The binder covers a surface of FlgN, a flagellar protein from Sphingomonadaceae, where a largely polar loop lies beside a helix bearing both nonpolar and charged side chains. The structures here are modeled rather than measured, so read every change in binding as a prediction.

Target sequence: MKHAPAFAELNALDDDLLCGVGRLVCAWGVLEQRLEQKISLLREAAGDVRTLCSRSRPGMGKLLGELRAMVSIRDKRNATVLGEIAELERDIQRIDRFRGLIISGFQGAEPGGFACRDQKNVQAHVSYDQLNAEIVNLNRIGERLLAL

Starting minibinder, 65 residues: MTIREIIRRIRRLARRLPEELQRKVDRELRSLERRWERAGAGDNDPAFKVLFQLLLDDVEEAVNQ

Folding the sequences together gives this model.
Amino acid sequence: MKHAPAFAELNALDDDLLCGVGRLVCAWGVLEQRLEQKISLLREAAGDVRTLCSRSRPGMGKLLGELRAMVSIRDKRNATVLGEIAELERDIQRIDRFRGLIISGFQGAEPGGFACRDQKNVQAHVSYDQLNAEIVNLNRIGERLLAL
Amino acid sequence: MTIREIIRRIRRLARRLPEELQRKVDRELRSLERRWERAGAGDNDPAFKVLFQLLLDDVEEAVNQ
């Protein structure tokens, strides 16, 4: 039987690691907002009439589905553009899994980072460099989305 | 579901909304229908199906509030 990590394990984490986790969480939210902005621009360009206001924020999957549909219509199912969207979707899904691993799988501090465990009990090491790399990747994804 | 089936469900559910919201739904639905017709897309076009489904989702949320 596995024991849940003690809350005290958080005290062993370097401040830079905690800051990196915080920046990752915020960077994901920034990406969601940039995607919402892009969708709004695409709706305006298509002459769409604004309608019912939703109280809930759509999730990343719903936003990406709408983006794909709008771009597909605008660009007449151009294979190159749809391929770029598919690559963006895969990159976003990979980072979402990484984010979920960190948020739900923390196990404890390790040299150079911390341990996380997924739902299949596979343990992984998360380093500061990995956190920074994924934040950079989210920014690059945001730029690629804007260029669509 | 086909796009025509989605449209019928949107209209059916919209009747449960206040008249002002019914008009807003009708305006968006007509706009999307015109785009669909101009594109010559079929009843199962995946891109338009997503857009009509999103409108249906908004109507369902409004009905449940």

At the start, binder helix 2 meets the target loop at D48, T51 and L52. Binder helix 3 runs along target I73, A69, E66 and K62 and reaches the loop at S54 and R55. All mutations are in the binder, and each variant is made from and compared with the parent, the best design so far.

Which direction does predicted binding move with E28L+D58Y? Sharply downward. In the parent, binder E28 hydrogen-bonds to target T51, and binder D58 rests against target L52. The variant cannot be placed reliably on the target, so its contacts offer no explanation, and neither mutation can be singled out.

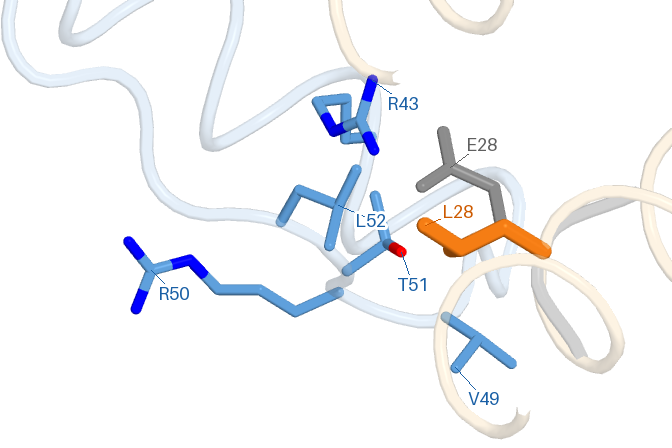
E28L, laid onto the parent's pose near target V49, T51 and L52, with the old side chain gray, the new one orange and target residues blue. In every panel, a dashed line is a polar contact in that particular model; some don't hold up in repeat predictions, and the text doesn't count them.

Is A47D a good idea or a bad idea for binding? A good idea: predicted affinity rises. On helix 3, the aspartate keeps alanine's contacts with target A69 and I73, and adds a hydrogen bond to target S72 and a salt bridge to target R77. A short acidic side chain seems to suit this spot, where nonpolar surface borders a hydroxyl and a positive charge. Binder E28 also gains a hydrogen bond to the target L52 backbone, while binder E61 stops pressing on target S54. This variant becomes the parent.

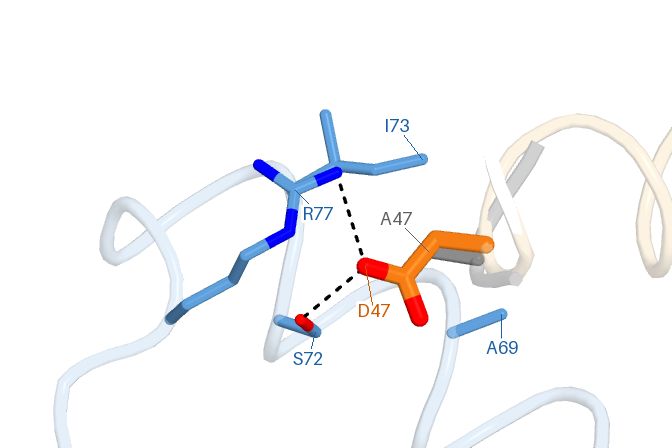
A47D beside target A69, S72, I73 and R77.

What would you predict D47T+V50L does to target engagement? Probably much weaker engagement. Threonine removes the charge that pairs with target R77, and leucine adds bulk where binder V50 meets target A69. Either could hurt, but there is no dependable model of the complex to tell.

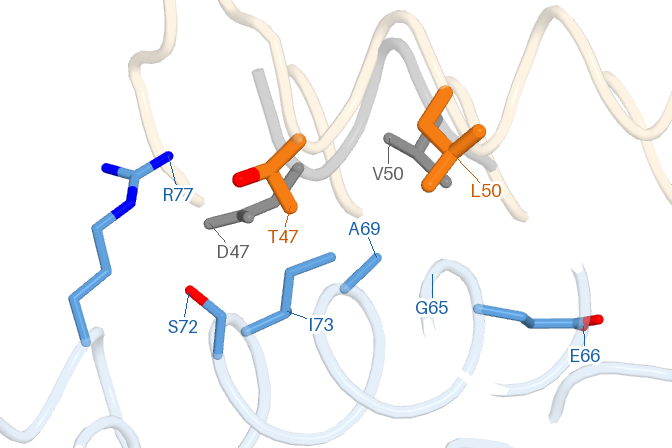
D47T+V50L near target E66, A69, S72 and R77.

Compared with the parent, does E61D improve binding? No, predicted binding is on a par. Binder E61, late in helix 3, lies against target R55 and hydrogen-bonds to the target S56 backbone. The shorter aspartate holds neither contact, which suggests they contribute little, although new packing between binder D57 and target K62 may compensate.

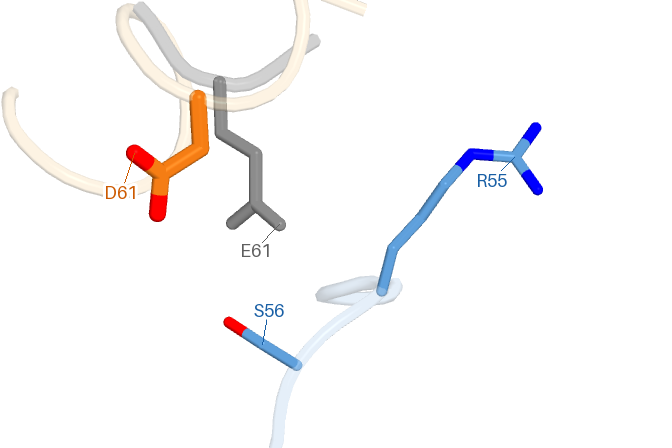
E61D with target R55 and S56.

Which way does modeled binding go with E28V+D47F? Far downward. In the parent, binder E28 hydrogen-bonds to the backbone of target T51 and L52, while binder D47 engages target S72 and R77. Neither nonpolar replacement can make such bonds, a plausible reason why no convincing bound arrangement emerges.

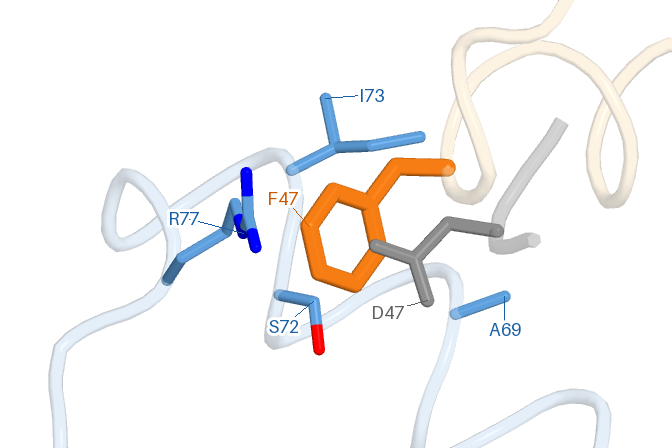
D47F with target A69, S72, I73 and R77.

R27E+E61I: good or bad for binding? Neither, really; predicted binding holds steady. On helix 2, residue 27 still touches target V49 despite its reversed charge, and now meets target T51 too. Isoleucine at 61 gives up the contacts with target R55 and S56, again suggesting that they are dispensable.

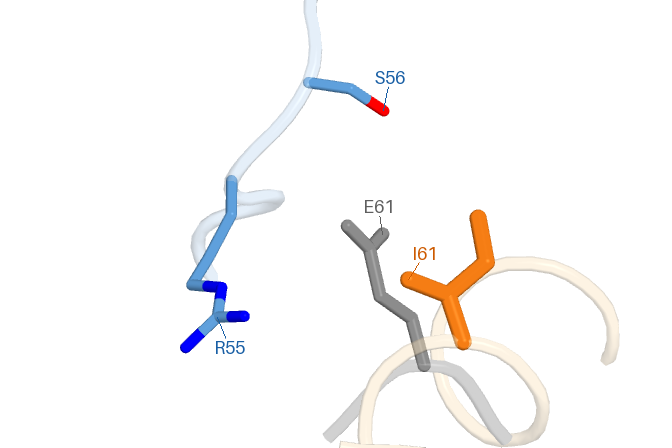
E61I with target R55 and S56.

What consequence should E28T have for engagement? Probably little change. Threonine only grazes target V49, giving up glutamate's hydrogen bonds to the target T51 and L52 backbone, and binder R35 loses its packing against target D48. Well connected as E28 looks, this parent apparently manages without it.

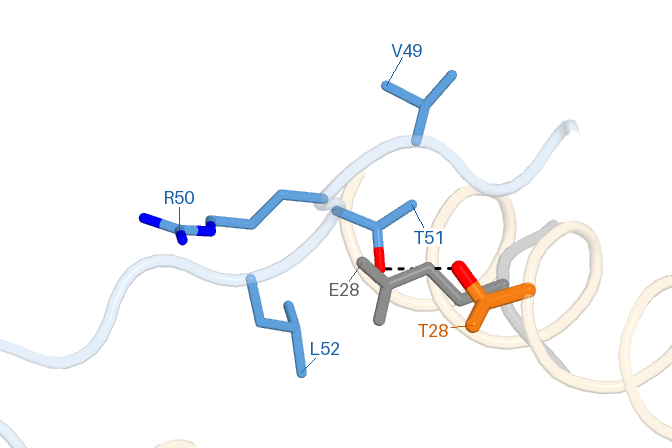
E28T beside target V49, R50, T51 and L52.

Does D47I+D57Y bind better than the parent? No, predicted binding declines steeply. Both mutations remove a salt bridge from helix 3, one to target R77 and the other to target K62. That double loss may explain the result, though the variant's placement is too uncertain to show new contacts.

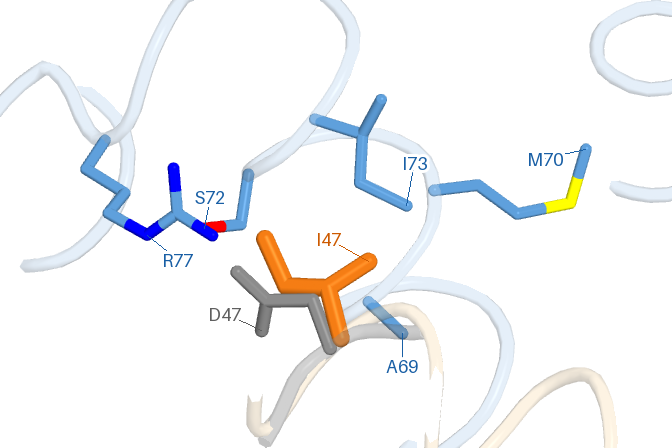
D47I, laid onto the parent's pose, near target A69, S72, I73 and R77.

In which direction does V25Y+E61P move predicted binding? Downward. Binder V25 sits against target L52, whereas tyrosine finds no lasting partner. Proline at 61 only brushes target R55 and, lacking a backbone NH, may disturb helix 3. Binder E28 also loses its bond to the target L52 backbone, and binder R35 its packing against target D48.

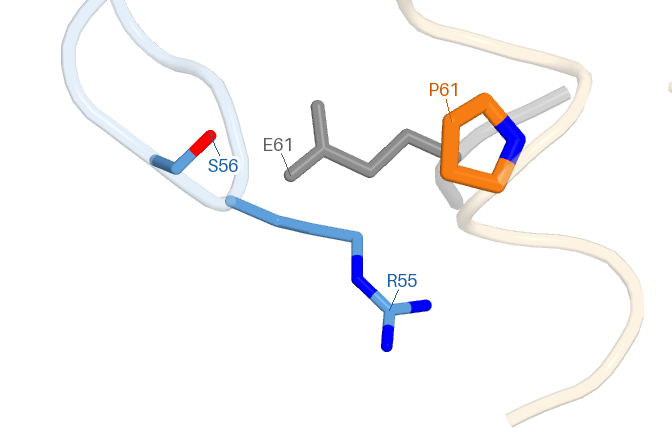
E61P with target R55 and S56.

Is V25A+R35K a good move or a bad one? Neither; computed binding stays level. Alanine makes only faint contact with target T51 and L52, so valine's packing on L52 appears optional. Farther along helix 2, lysine preserves arginine's positive charge and its salt bridge to target D48.

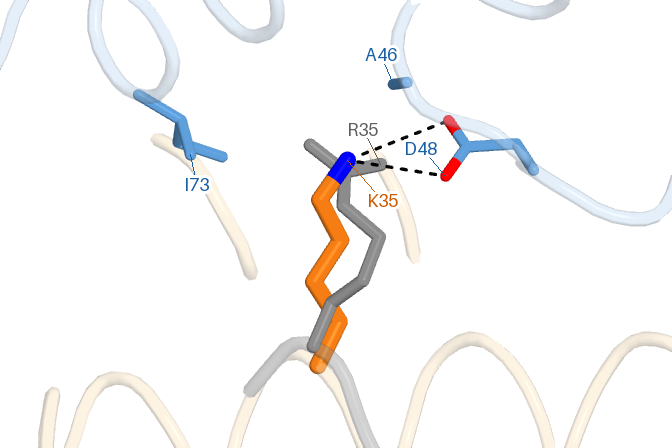
R35K near target A46, D48 and I73.

How would you expect F48E to affect engagement? Probably hardly at all. Glutamate lies against target I73 as phenylalanine does, so this helix 3 position seems not to need a ring. Binder R27 and S31 pick up contacts with target T51 and D48, respectively, without a clear benefit.

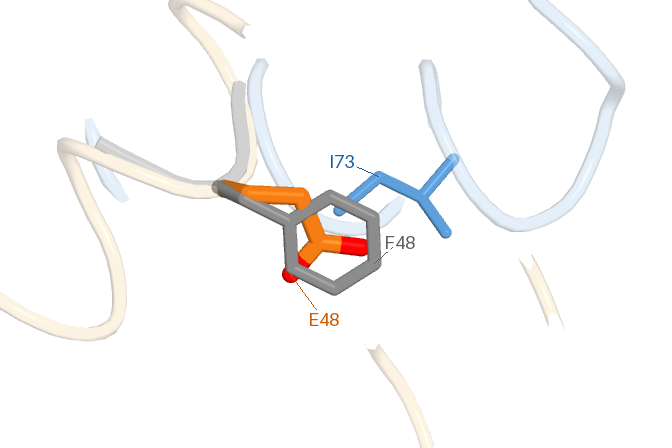
F48E beside target I73.

Is binding improved over the parent with E28L+L54F? No, it is predicted to decline. Leucine at 28 touches target V49 but cannot hydrogen-bond to the loop, while phenylalanine at 54 keeps the contacts with target K62 and E66. Since E28T loses the same bonds harmlessly, a bulky ring between two charged residues is a reasonable suspect, but it is not tested alone.

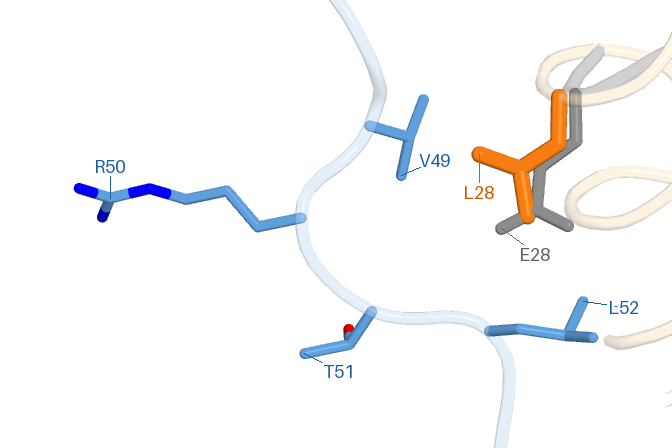
E28L beside target V49, R50, T51 and L52.

Where does modeled binding head with L51Y+E61I? Steeply downward. Binder L51 rests on target A69 and I73; tyrosine instead meets target D48, M70 and I73. Isoleucine at 61 touches target C53 and R55, and binder E28, R35 and L54 all lose contacts. Because E61I is tolerated alongside R27E, the likelier cause is the large tyrosine unsettling the fit against the target helix.

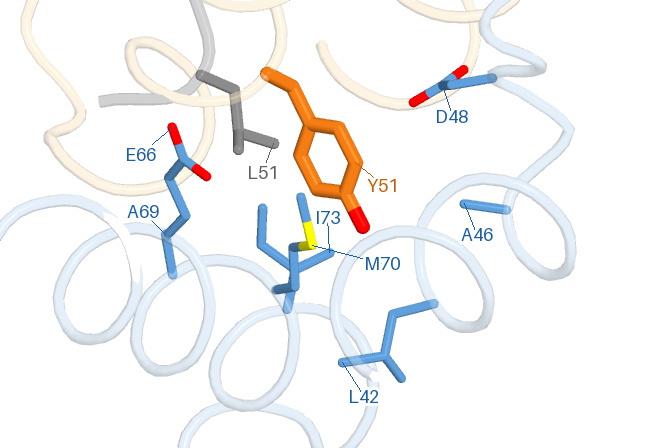
L51Y among target D48, A69, M70 and I73.

L55M+D57I: good idea or bad? A bad idea, as expected binding drops. Methionine loses leucine's slight touch on target L52, and isoleucine loses aspartate's salt bridge to target K62. Hydrogen bonds from binder E28 and E61 to the backbone of target L52 and S56 also disappear, so the cost may be spread across the interface.

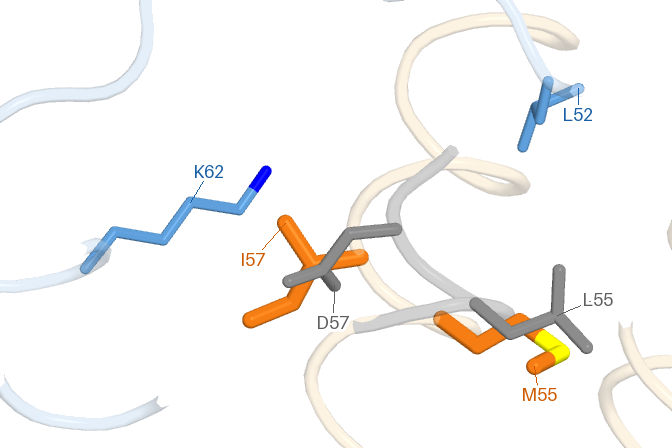
L55M+D57I with target L52 and K62.

What do you predict for engagement with V25N+D47T? Probably a large loss. Asparagine puts a polar group where valine meets target L52, and threonine cannot form aspartate's salt bridge to target R77. No trustworthy complex results. This echoes the earlier replacements of D47 and points to that residue, although each comes with a second mutation.

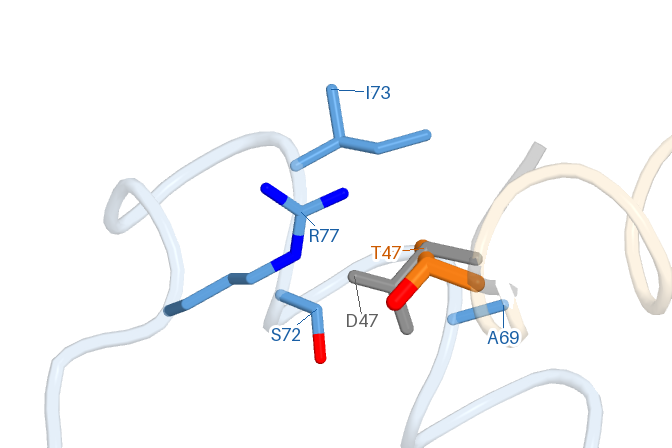
D47T with target A69, S72, I73 and R77.

Does L21M+R27A improve on the parent's binding? No, the two are predicted to be comparable. Methionine loses a marginal contact with target L52, and alanine only skims target V49, which arginine leans on. Both helix 2 positions appear peripheral.

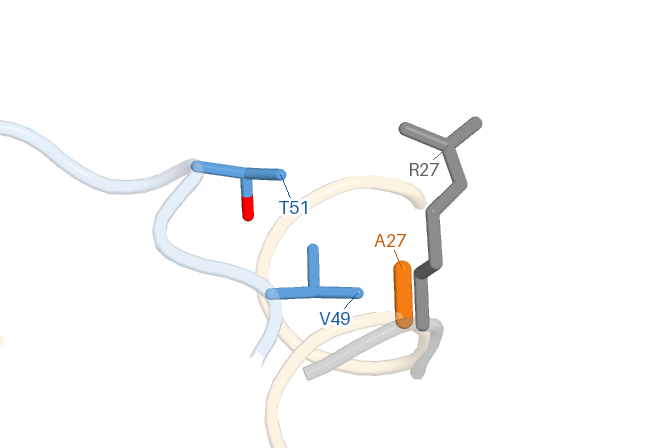
R27A with target V49 and T51.

Which direction does predicted binding take with L54N+L55Y? Upward. Asparagine at 54 keeps leucine's contact with target K62 and turns its packing against target E66 into a hydrogen bond, plausibly a better match for these charged neighbors. At 55, leucine scarcely reaches target L52, whereas tyrosine lies against target R50, and aromatic rings often pair well with arginine. Binder L51 and E61 gain contacts with target E66 and S54, though binder E28 loses its bond to the target L52 backbone. The credit cannot be divided, and both mutations pass into the new parent.

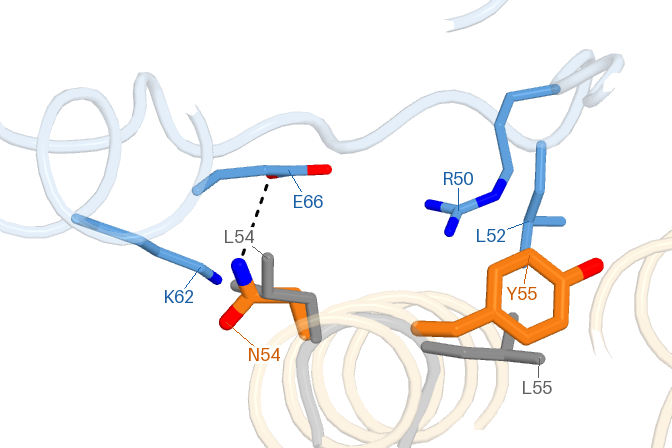
L54N+L55Y with target R50, L52, K62 and E66.

Is D58R+A62D good or bad for binding? Bad; predicted affinity falls sharply. Both original residues touch the target only lightly. Arginine presses on target L52 and S54 and hydrogen-bonds to the target C53 backbone, while aspartate hovers by target L52 and C53. Binder E61 loses its hold on target S54 and R55. Crowding of the loop, a positive charge near target K62 or a carboxylate beside leucine could each outweigh the added contacts.

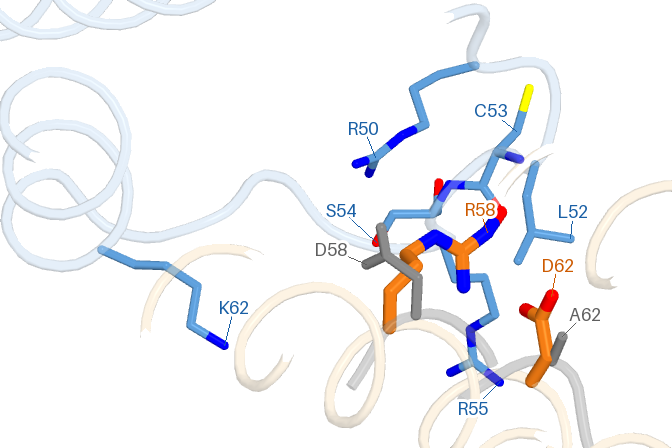
D58R+A62D near target L52, C53, S54 and K62.

What should R35Y+A62V do to target engagement? Probably strengthen it. Tyrosine gives up arginine's salt bridge to target D48 but spans target A46 and I73. Valine settles against target L52 and S54, where alanine hardly reaches. Binder E28 regains its bond to the target L52 backbone, while some contacts lapse, including the salt bridge from binder D57 to target K62. Better nonpolar packing is a likely explanation, with neither mutation isolated. Both are kept.

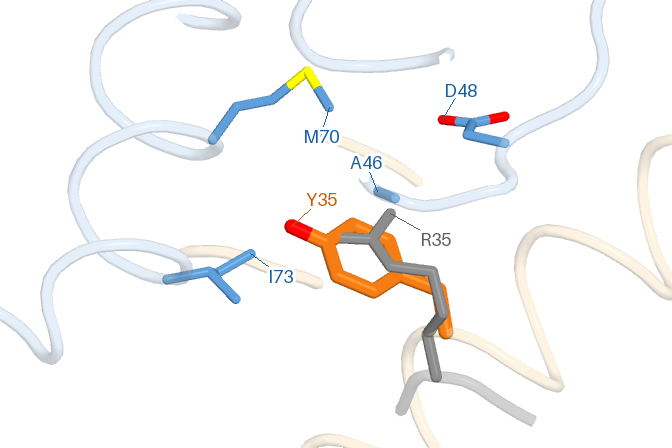
R35Y near target A46, D48, M70 and I73.

The best design overall carries R35Y+A47D+L54N+L55Y+A62V and is predicted to bind far better than the start.

Final sequence: MTIREIIRRIRRLARRLPEELQRKVDRELRSLERYWERAGAGDNDPDFKVLFQNYLDDVEEVVNQ

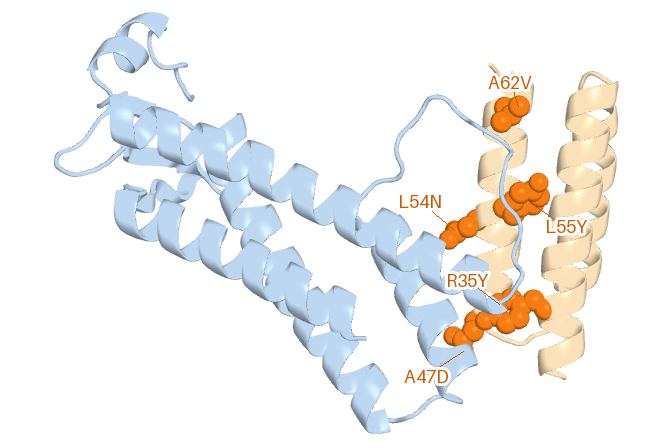
The final complex, with the target pale blue, the binder pale orange and the side chains that differ from the start as orange spheres.

The predictions favor a binder whose helix 3 follows the target helix while helix 2 holds the loop. The clearest preference is aspartate at binder position 47, facing target S72 and R77. On the evidence of paired mutations, they also favor a small polar side chain at 54 by target K62 and E66, tyrosine at 55 against target R50, tyrosine at 35 across target A46 and I73, and a compact nonpolar residue at 62 against target L52. Leucine at 51 appears to fit the target helix around A69 and M70. Binder positions 21, 27 and 48 look permissive, and 25, 28 and 61 accept some substitutions.

The predictions argue against replacing binder D47. With less certainty about the individual culprit, they also disfavor aromatic rings at binder positions 25, 51 and 54, leucine or valine at 28, large residues at 58, proline at 61, aspartate at 62, and the pairing of methionine at 55 with isoleucine at 57.